Design review of a minibinder against a gammaproteobacterial sulfurtransferase

Target sulfurtransferase: MPPAAGGPVSLTLHDGPTATREYLQSRLGAADLGIWDARGPLEYSGEKVLAAKGGHIPGAVNFEWTAGMDKARSLRIRRDMPQILEDLGLTKDKEIITHCQTHHRSGFTYLVAKALGYPRVKGYAGSWGEWGNHPDTPVEI

Starting binder, 66 residues: DEREKEEKELNKLEQEIIELLRKDHRNDPVAEEDISKEIKMFKEDTDIKEAIKLLNSILEYLKEQQ

A model of the two together, with the target as the first chain:
Amino acid sequence: MPPAAGGPVSLTLHDGPTATREYLQSRLGAADLGIWDARGPLEYSGEKVLAAKGGHIPGAVNFEWTAGMDKARSLRIRRDMPQILEDLGLTKDKEIITHCQTHHRSGFTYLVAKALGYPRVKGYAGSWGEWGNHPDTPVEI
Amino acid sequence: DEREKEEKELNKLEQEIIELLRKDHRNDPVAEEDISKEIKMFKEDTDIKEAIKLLNSILEYLKEQQ
């Protein structure tokens, strides 16, 4: 009987706010996963290629990292931001993994998601710079 | 000297956001180090004046939910 099953008190290593490529790739296709691609729409579509491969992670939805801010109101969060994310399928019952090219912009989308009350959010640290250059990663266009 | 003021404002905003996020997620607590790590990533590639505006927007939203 493995002694590690469930752990003695379930006090394992803190999972942290960061997803690895291996973790994200293992989760592709899960019904409880939302992938928020915070890059510009041309990066998402594959028209602007900043790696060996263009496109986006399979199943990812695109919403550019500051598009939820109201420029006419000093970059305040748009009042309809919660509904926008829900309509994209980025719902609070899911694990949300957000990324951009290098996970700098998506540090901000992490904050937005937490501010909106999302309980399970991670940043994909490698982002497109890793995914788009890795031989084993699938892409969509 | 203006840069020093902006950096102090940024640090203050970060701490206030951390405090409010930890309170807001009481059923699924968010570790301070997790929030700080993500703020650090955001700040590294963002103009300091823009970062202050964006963090202010987060903070104002959180205060409105109190």
């Amino acid at each position: 009987m493995p002694p590690a099953a469930g752990g003695p008190v379930s006090l394992t290593l803190h999972d942290g706010p960061t997803a690895t490529r291996e973790y994200l790739q293992s989760r592709l296709g899960a019904a409880d996963l939302g992938i928020w691609d915070a890059r510009g729409p041309l990066e998402y579509s594959g028209e602007k290629v900043l790696a060996a491969k263009g496109g986006h992670i399979p199943g990812a939805v695109n919403f550019e990292w500051t598009a939820g801010m109201d420029k006419a109101r000093s970059l305040r969060i748009r009042r309809d931001m919660p509904q926008i994310l829900e309509d994209l399928g980025l719902t609070k019952d899911k694990e949300i993994i957000t990324h951009c090219q290098t996970h700098h912009r998506s540090g901000f989308t992490y904050l937005v998601a937490k501010a909106l009350g999302y309980p399970r959010v991670k940043g994909y640290a490698g982002s497109w710079g890793e995914w788009g250059n890795h031989p084993d990663t699938p892409v969509e266009i | 000297d203006e840069r020093e003021k902006e950096e102090k404002e940024l640090n203050k905003l970060e701490q206030e956001i951390i405090e409010l996020l930890r309170k807001d997620h009481r059923n699924d607590p968010v570790a301070e180090e997790d929030i700080s790590k993500e703020i650090k990533m955001f700040k590294e590639d963002t103009d300091i004046k823009e970062a202050i505006k964006l963090l202010n927007s987060i903070l104002e939203y959180l205060k409105e939910q109190q």

The site centred on a target helix running from His104 to Leu116, together with the surrounding loops. Binder helix 2 lay across target Pro17, His103 and Phe108, while helix 3 covered target Leu111, Val112 and the loop from Leu75 to Ile77. Binder helix 1 and the loop after it met target Lys114. All structures and outcomes here are a model's predictions, unverified by measurement.

Each round made substitutions in the baseline, meaning the best binder up to that point.

Round 1 tried Met41Gln in helix 2, where methionine rested against target His103 and His104. Weaker binding was computed. Glutamine only grazed the histidines, suggesting that a polar amide covered their rings less well than the flexible, nonpolar methionine.

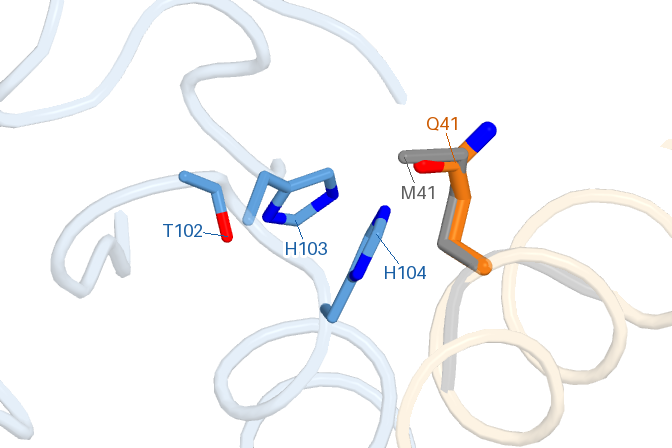
Met41Gln beside target His103 and His104, with the old side chain gray, the new one orange and target residues blue. Only one of the repeated predictions is pictured each time, with dashes for its possible hydrogen bonds; the text follows the consensus of the predictions, so the two can differ.

Round 2 tried Asp34Ser in helix 2, where aspartate lay against target Gly16 and Pro17. Predicted affinity fell far below the baseline. Serine kept only the proline contact, and binder Glu44 lost its hydrogen bond to target His104, though neither change clearly explained so large a drop.

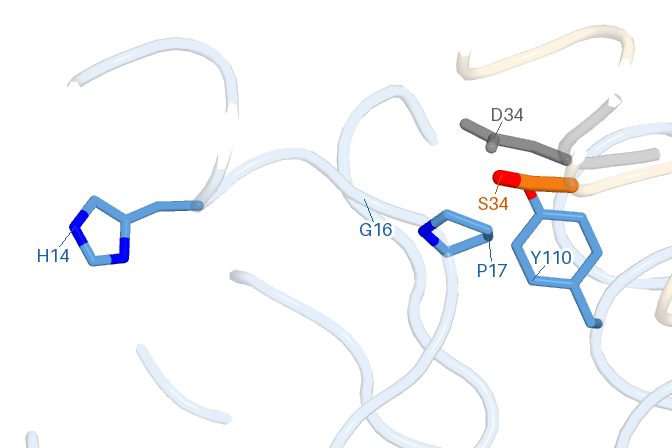
Asp34Ser with target Gly16, Pro17 and Tyr110.

Round 3 combined Glu33Leu + Glu38Met + Leu62Tyr. Glu33 had no stable partner on the target, Glu38 touched target Pro17 and Tyr110 and hydrogen-bonded to His103, and Leu62 met target Ala115. The set sharply reduced predicted affinity, and the binder could not be placed reliably. Losing the glutamate's hydrogen bond may have mattered, but no substitution was tested alone.

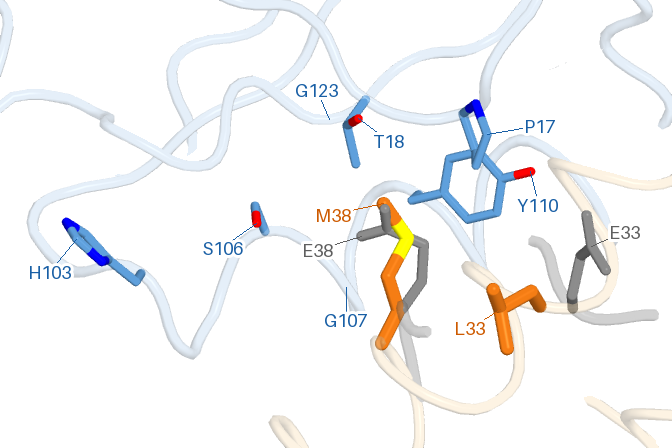
Glu33Leu + Glu38Met with target Pro17, His103 and Tyr110.

Round 4 combined Asp34Asn + Leu55Met + Ser57Gly. Asp34 touched target Gly16 and Pro17; in helix 3, Leu55 grazed target Leu111 and Ser57 hydrogen-bonded to the backbone of target Leu75. Tighter binding was computed, and this became the baseline. Asn34 kept the proline contact, Met55 still grazed the leucine, and Gly57 lightly brushed the target loop. Binder Ile58, Glu60 and Glu64 gained contacts with target Ile77, Arg76 and Arg73, respectively. Glycine may have let helix 3 settle closer, but the three effects could not be separated.

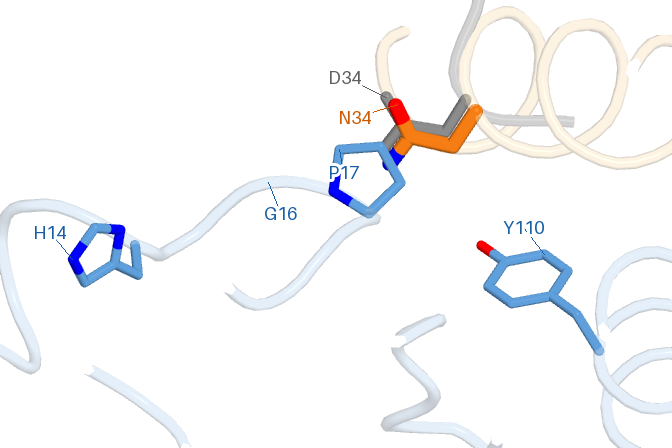
Asp34Asn with target Gly16, Pro17 and Tyr110.

Round 5 tried Val30Asn in helix 2, at a residue with no lasting target contact. Predicted affinity rose above the baseline, and the substitution was carried forward. Asparagine made no lasting contact either, but binder Ile35 now leaned on target Lys114. The benefit was presumably indirect.

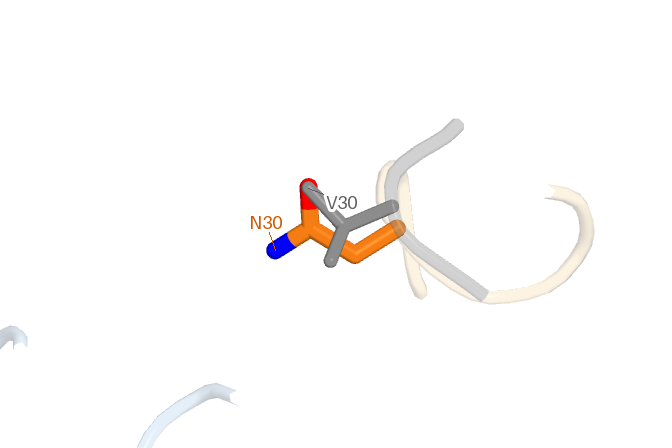
Val30Asn, with no target residue near enough to draw.

Round 6 applied Met41Gln to this baseline, where methionine still lay on target His103 and His104. The substitution greatly lowered predicted affinity. Glutamine merely brushed target His103, binder Glu38 lost its hydrogen bond to that residue, and binder Phe42 lost target Trp65, as in round 1. Methionine probably helped seat its neighbours too.

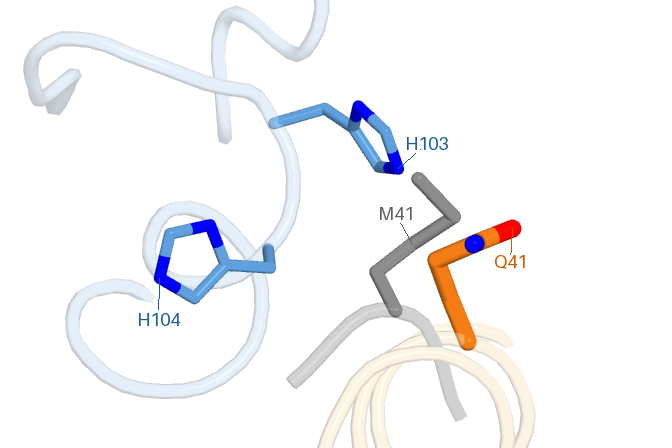
Met41Gln with target His103 and His104.

Round 7 tried Glu50Gln in helix 3, where glutamate skimmed target Trp65. Computed binding was essentially unaltered, and the baseline stood. Glutamine made the same faint contact, so the charge seemed to contribute little.

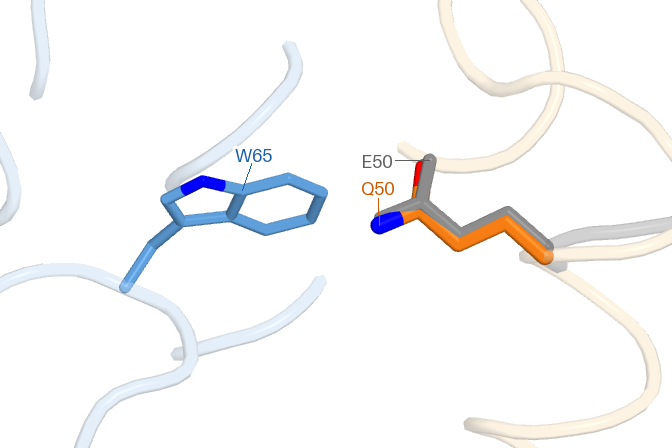
Glu50Gln with target Trp65.

Round 8 tried Leu21Lys in helix 1, where leucine sat against target Lys114 and Ala115. Relative to the baseline, predicted affinity dropped steeply. The new lysine hydrogen-bonded to the backbone of target Lys114, while binder His25 lost its own bond there and its packing. A positive charge beside a target lysine was likely a poor exchange for nonpolar contact.

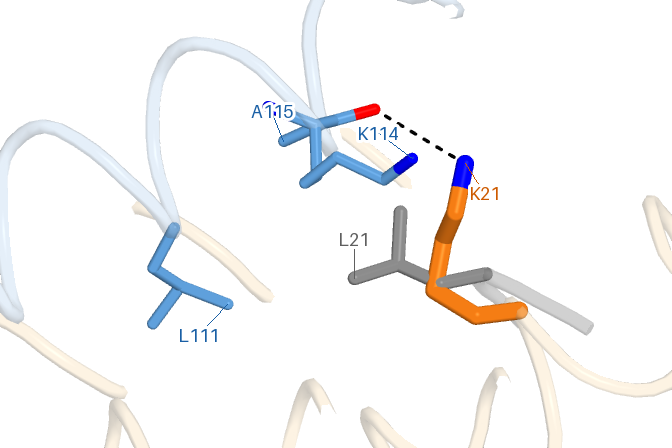
Leu21Lys with target Leu111, Lys114 and Ala115.

Round 9 tried His25Glu in the binder loop, where histidine touched target Lys114 and Gly117 and hydrogen-bonded to the lysine's backbone. The substitution decreased predicted affinity. Glutamate formed a salt bridge with that lysine, which apparently did not repay the lost backbone bond and ring packing.

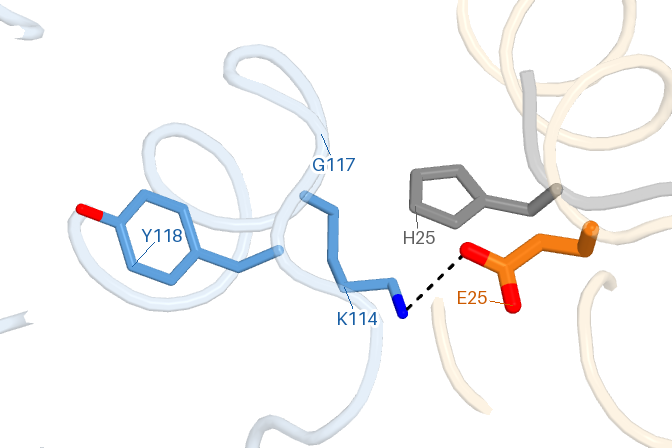
His25Glu with target Lys114, Gly117 and Tyr118.

Round 10 tried Phe42His in helix 2, where phenylalanine nestled among target Trp65, Gly107 and Phe108. Much weaker binding was computed. Histidine retained only target Phe108, and contacts shifted along helix 2. The smaller, polar ring probably filled this hydrophobic patch poorly.

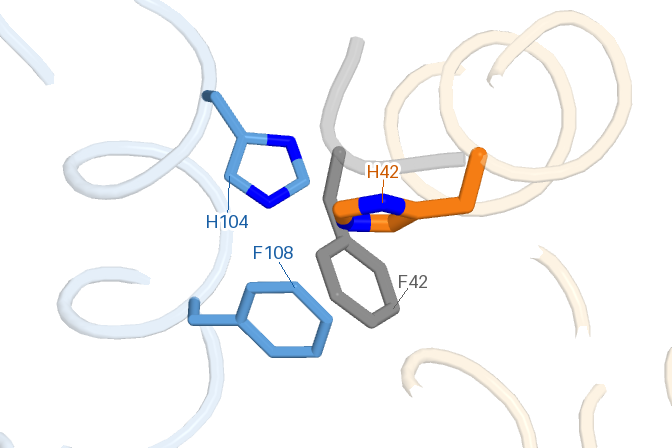
Phe42His with target His104 and Phe108, the old binder laid onto the new pose.

Round 11 tried Gly57Ile, where glycine skimmed the target loop from Ser74 to Ile77. Predicted affinity fell below the baseline. Isoleucine packed against target Leu75 and Ile77, but binder Glu38, Met41 and Phe42 each lost an interaction. Bulk on helix 3 may have shifted helix 2 out of its best position.

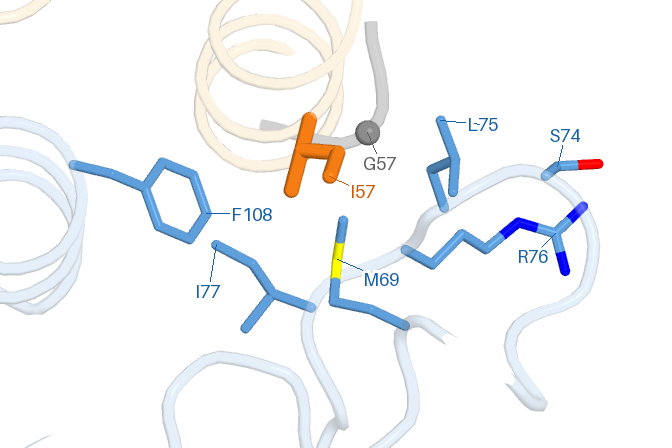
Gly57Ile with target Met69, Leu75 and Ile77.

Round 12 combined Leu21Tyr + His25Asn + Met41Leu, replacing two residues that met target Lys114 and one that met target His103 and His104. Together they cut predicted affinity severely, leaving no dependable model of the complex. All three positions had been sensitive before, so any could have contributed.

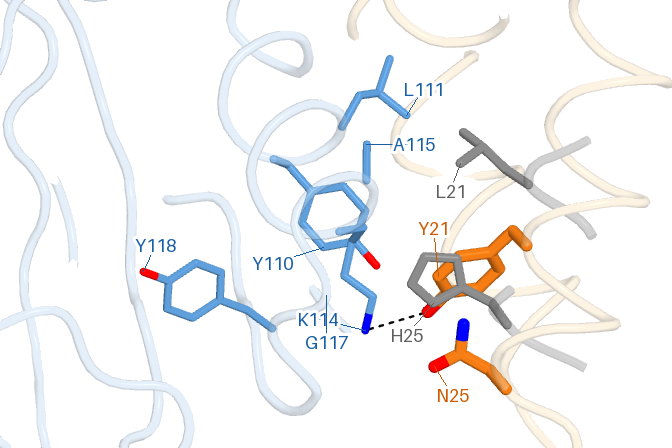
Leu21Tyr + His25Asn with target Lys114, Ala115 and Gly117.

Round 13 tried Glu50Met, at the glutamate that skimmed target Trp65. Binding was computed to be about the same, and glutamate stayed. Methionine only grazed target Leu75, consistent with a peripheral position that tolerated charged, polar and nonpolar side chains.

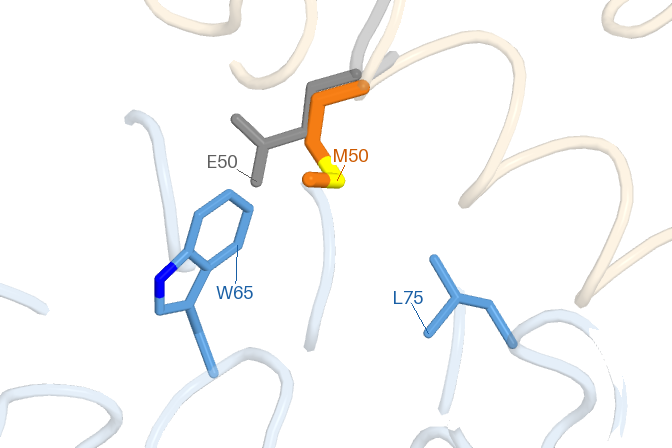
Glu50Met with target Trp65 and Leu75.

Round 14 tried Met55Tyr, where methionine by now packed against target Leu111. Predicted affinity declined from the baseline. Tyrosine kept that contact, but binder Ile39 lost it and binder Ile35 left target Lys114. The rigid ring may have crowded helix 2.

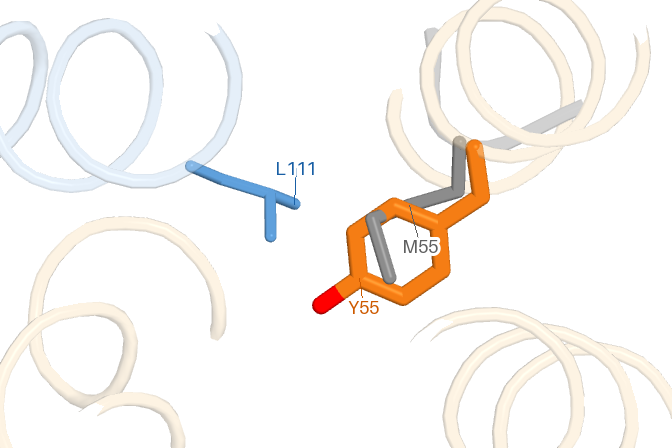
Met55Tyr with target Leu111.

Round 15 tried Phe42Tyr, at the ring lying among target Trp65, Gly107 and Phe108. Adding the hydroxyl greatly decreased predicted affinity. Tyrosine held the latter two contacts but lost the tryptophan. As with histidine, a polar group seemed ill suited to this patch.

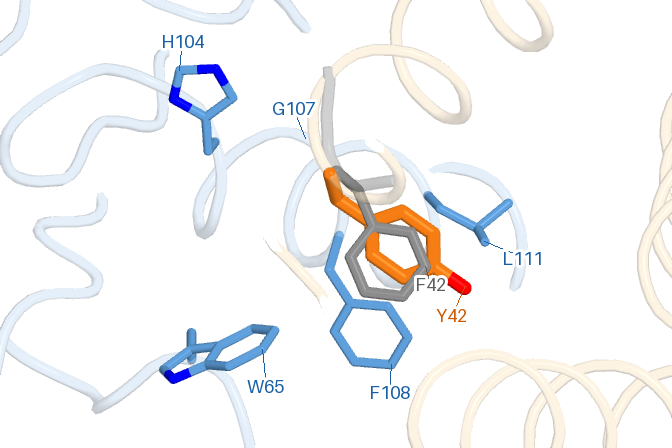
Phe42Tyr with target Trp65, Gly107 and Phe108.

Round 16 tried Glu60Leu in helix 3, where glutamate both lay against target Arg76 and formed a salt bridge with it. Tighter binding was computed, and leucine entered the baseline. It kept the packing without the salt bridge, and binder Glu64 now also pressed against the arginine. Exposed salt bridges often yield little net energy, so covering the arginine's aliphatic stem may have been worth more.

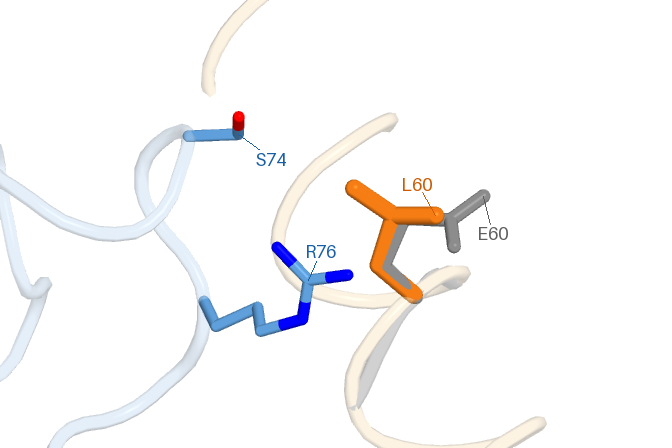
Glu60Leu with target Ser74 and Arg76.

Round 17 tried Leu21Met, where leucine rested on target Lys114. Predicted affinity ended far below the baseline. Methionine touched both target Lys114 and Ala115, yet binder Met41 lost target His104 and binder Phe42 lost target Trp65. The local contacts did not explain the drop; leucine's branched shape may have helped position the whole binder.

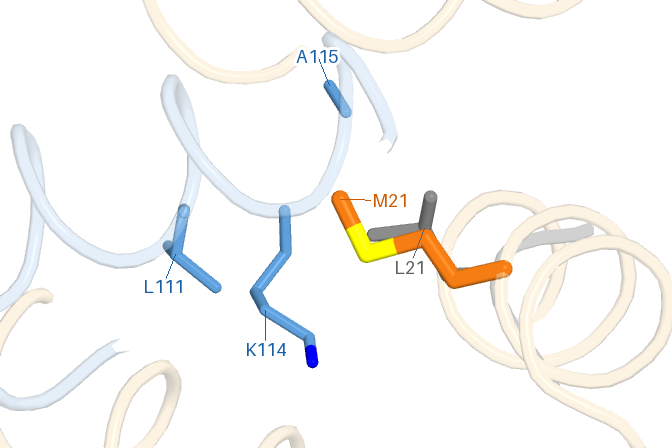
Leu21Met with target Leu111, Lys114 and Ala115.

The best design came from round 16 and carried Val30Asn + Asp34Asn + Leu55Met + Ser57Gly + Glu60Leu. It was predicted to bind far better than the starting binder, with a confidently modelled interface.

Final binder: DEREKEEKELNKLEQEIIELLRKDHRNDPNAEENISKEIKMFKEDTDIKEAIKLMNGILLYLKEQQ

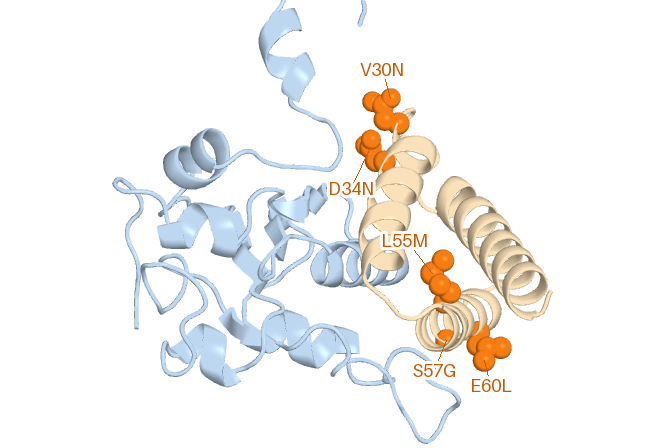
The whole final complex, with the target pale blue, the binder pale orange and side chains that differ from the start as orange spheres.

Overall, the predictions favored a nonpolar centre, with binder Phe42 against target Trp65, Gly107 and Phe108, and binder Met41 over target His103 and His104. Binder Ile39, Leu54, Ile58 and Tyr61 extended that surface but were never varied, and the hydrogen bond from binder Glu38 to target His103 was not tested alone. Around target Lys114, the preferred binder residues were leucine at 21 and a histidine at 25 that bonded to the target backbone. Along the target's Arg76 loop, the predictions favored glycine over isoleucine at binder position 57 and leucine over glutamate at 60, with binder Glu64 supplying salt bridges to target Arg73 and Arg76. Asparagine was preferred to valine at binder position 30, away from the interface, while position 50 was permissive.

The predictions argued against polar replacements at binder positions 41 and 42, lysine or even methionine at 21, glutamate at 25, serine at 34 and tyrosine at 55. They also argued against gaining a local contact at the cost of those made by binder Met41 and Phe42.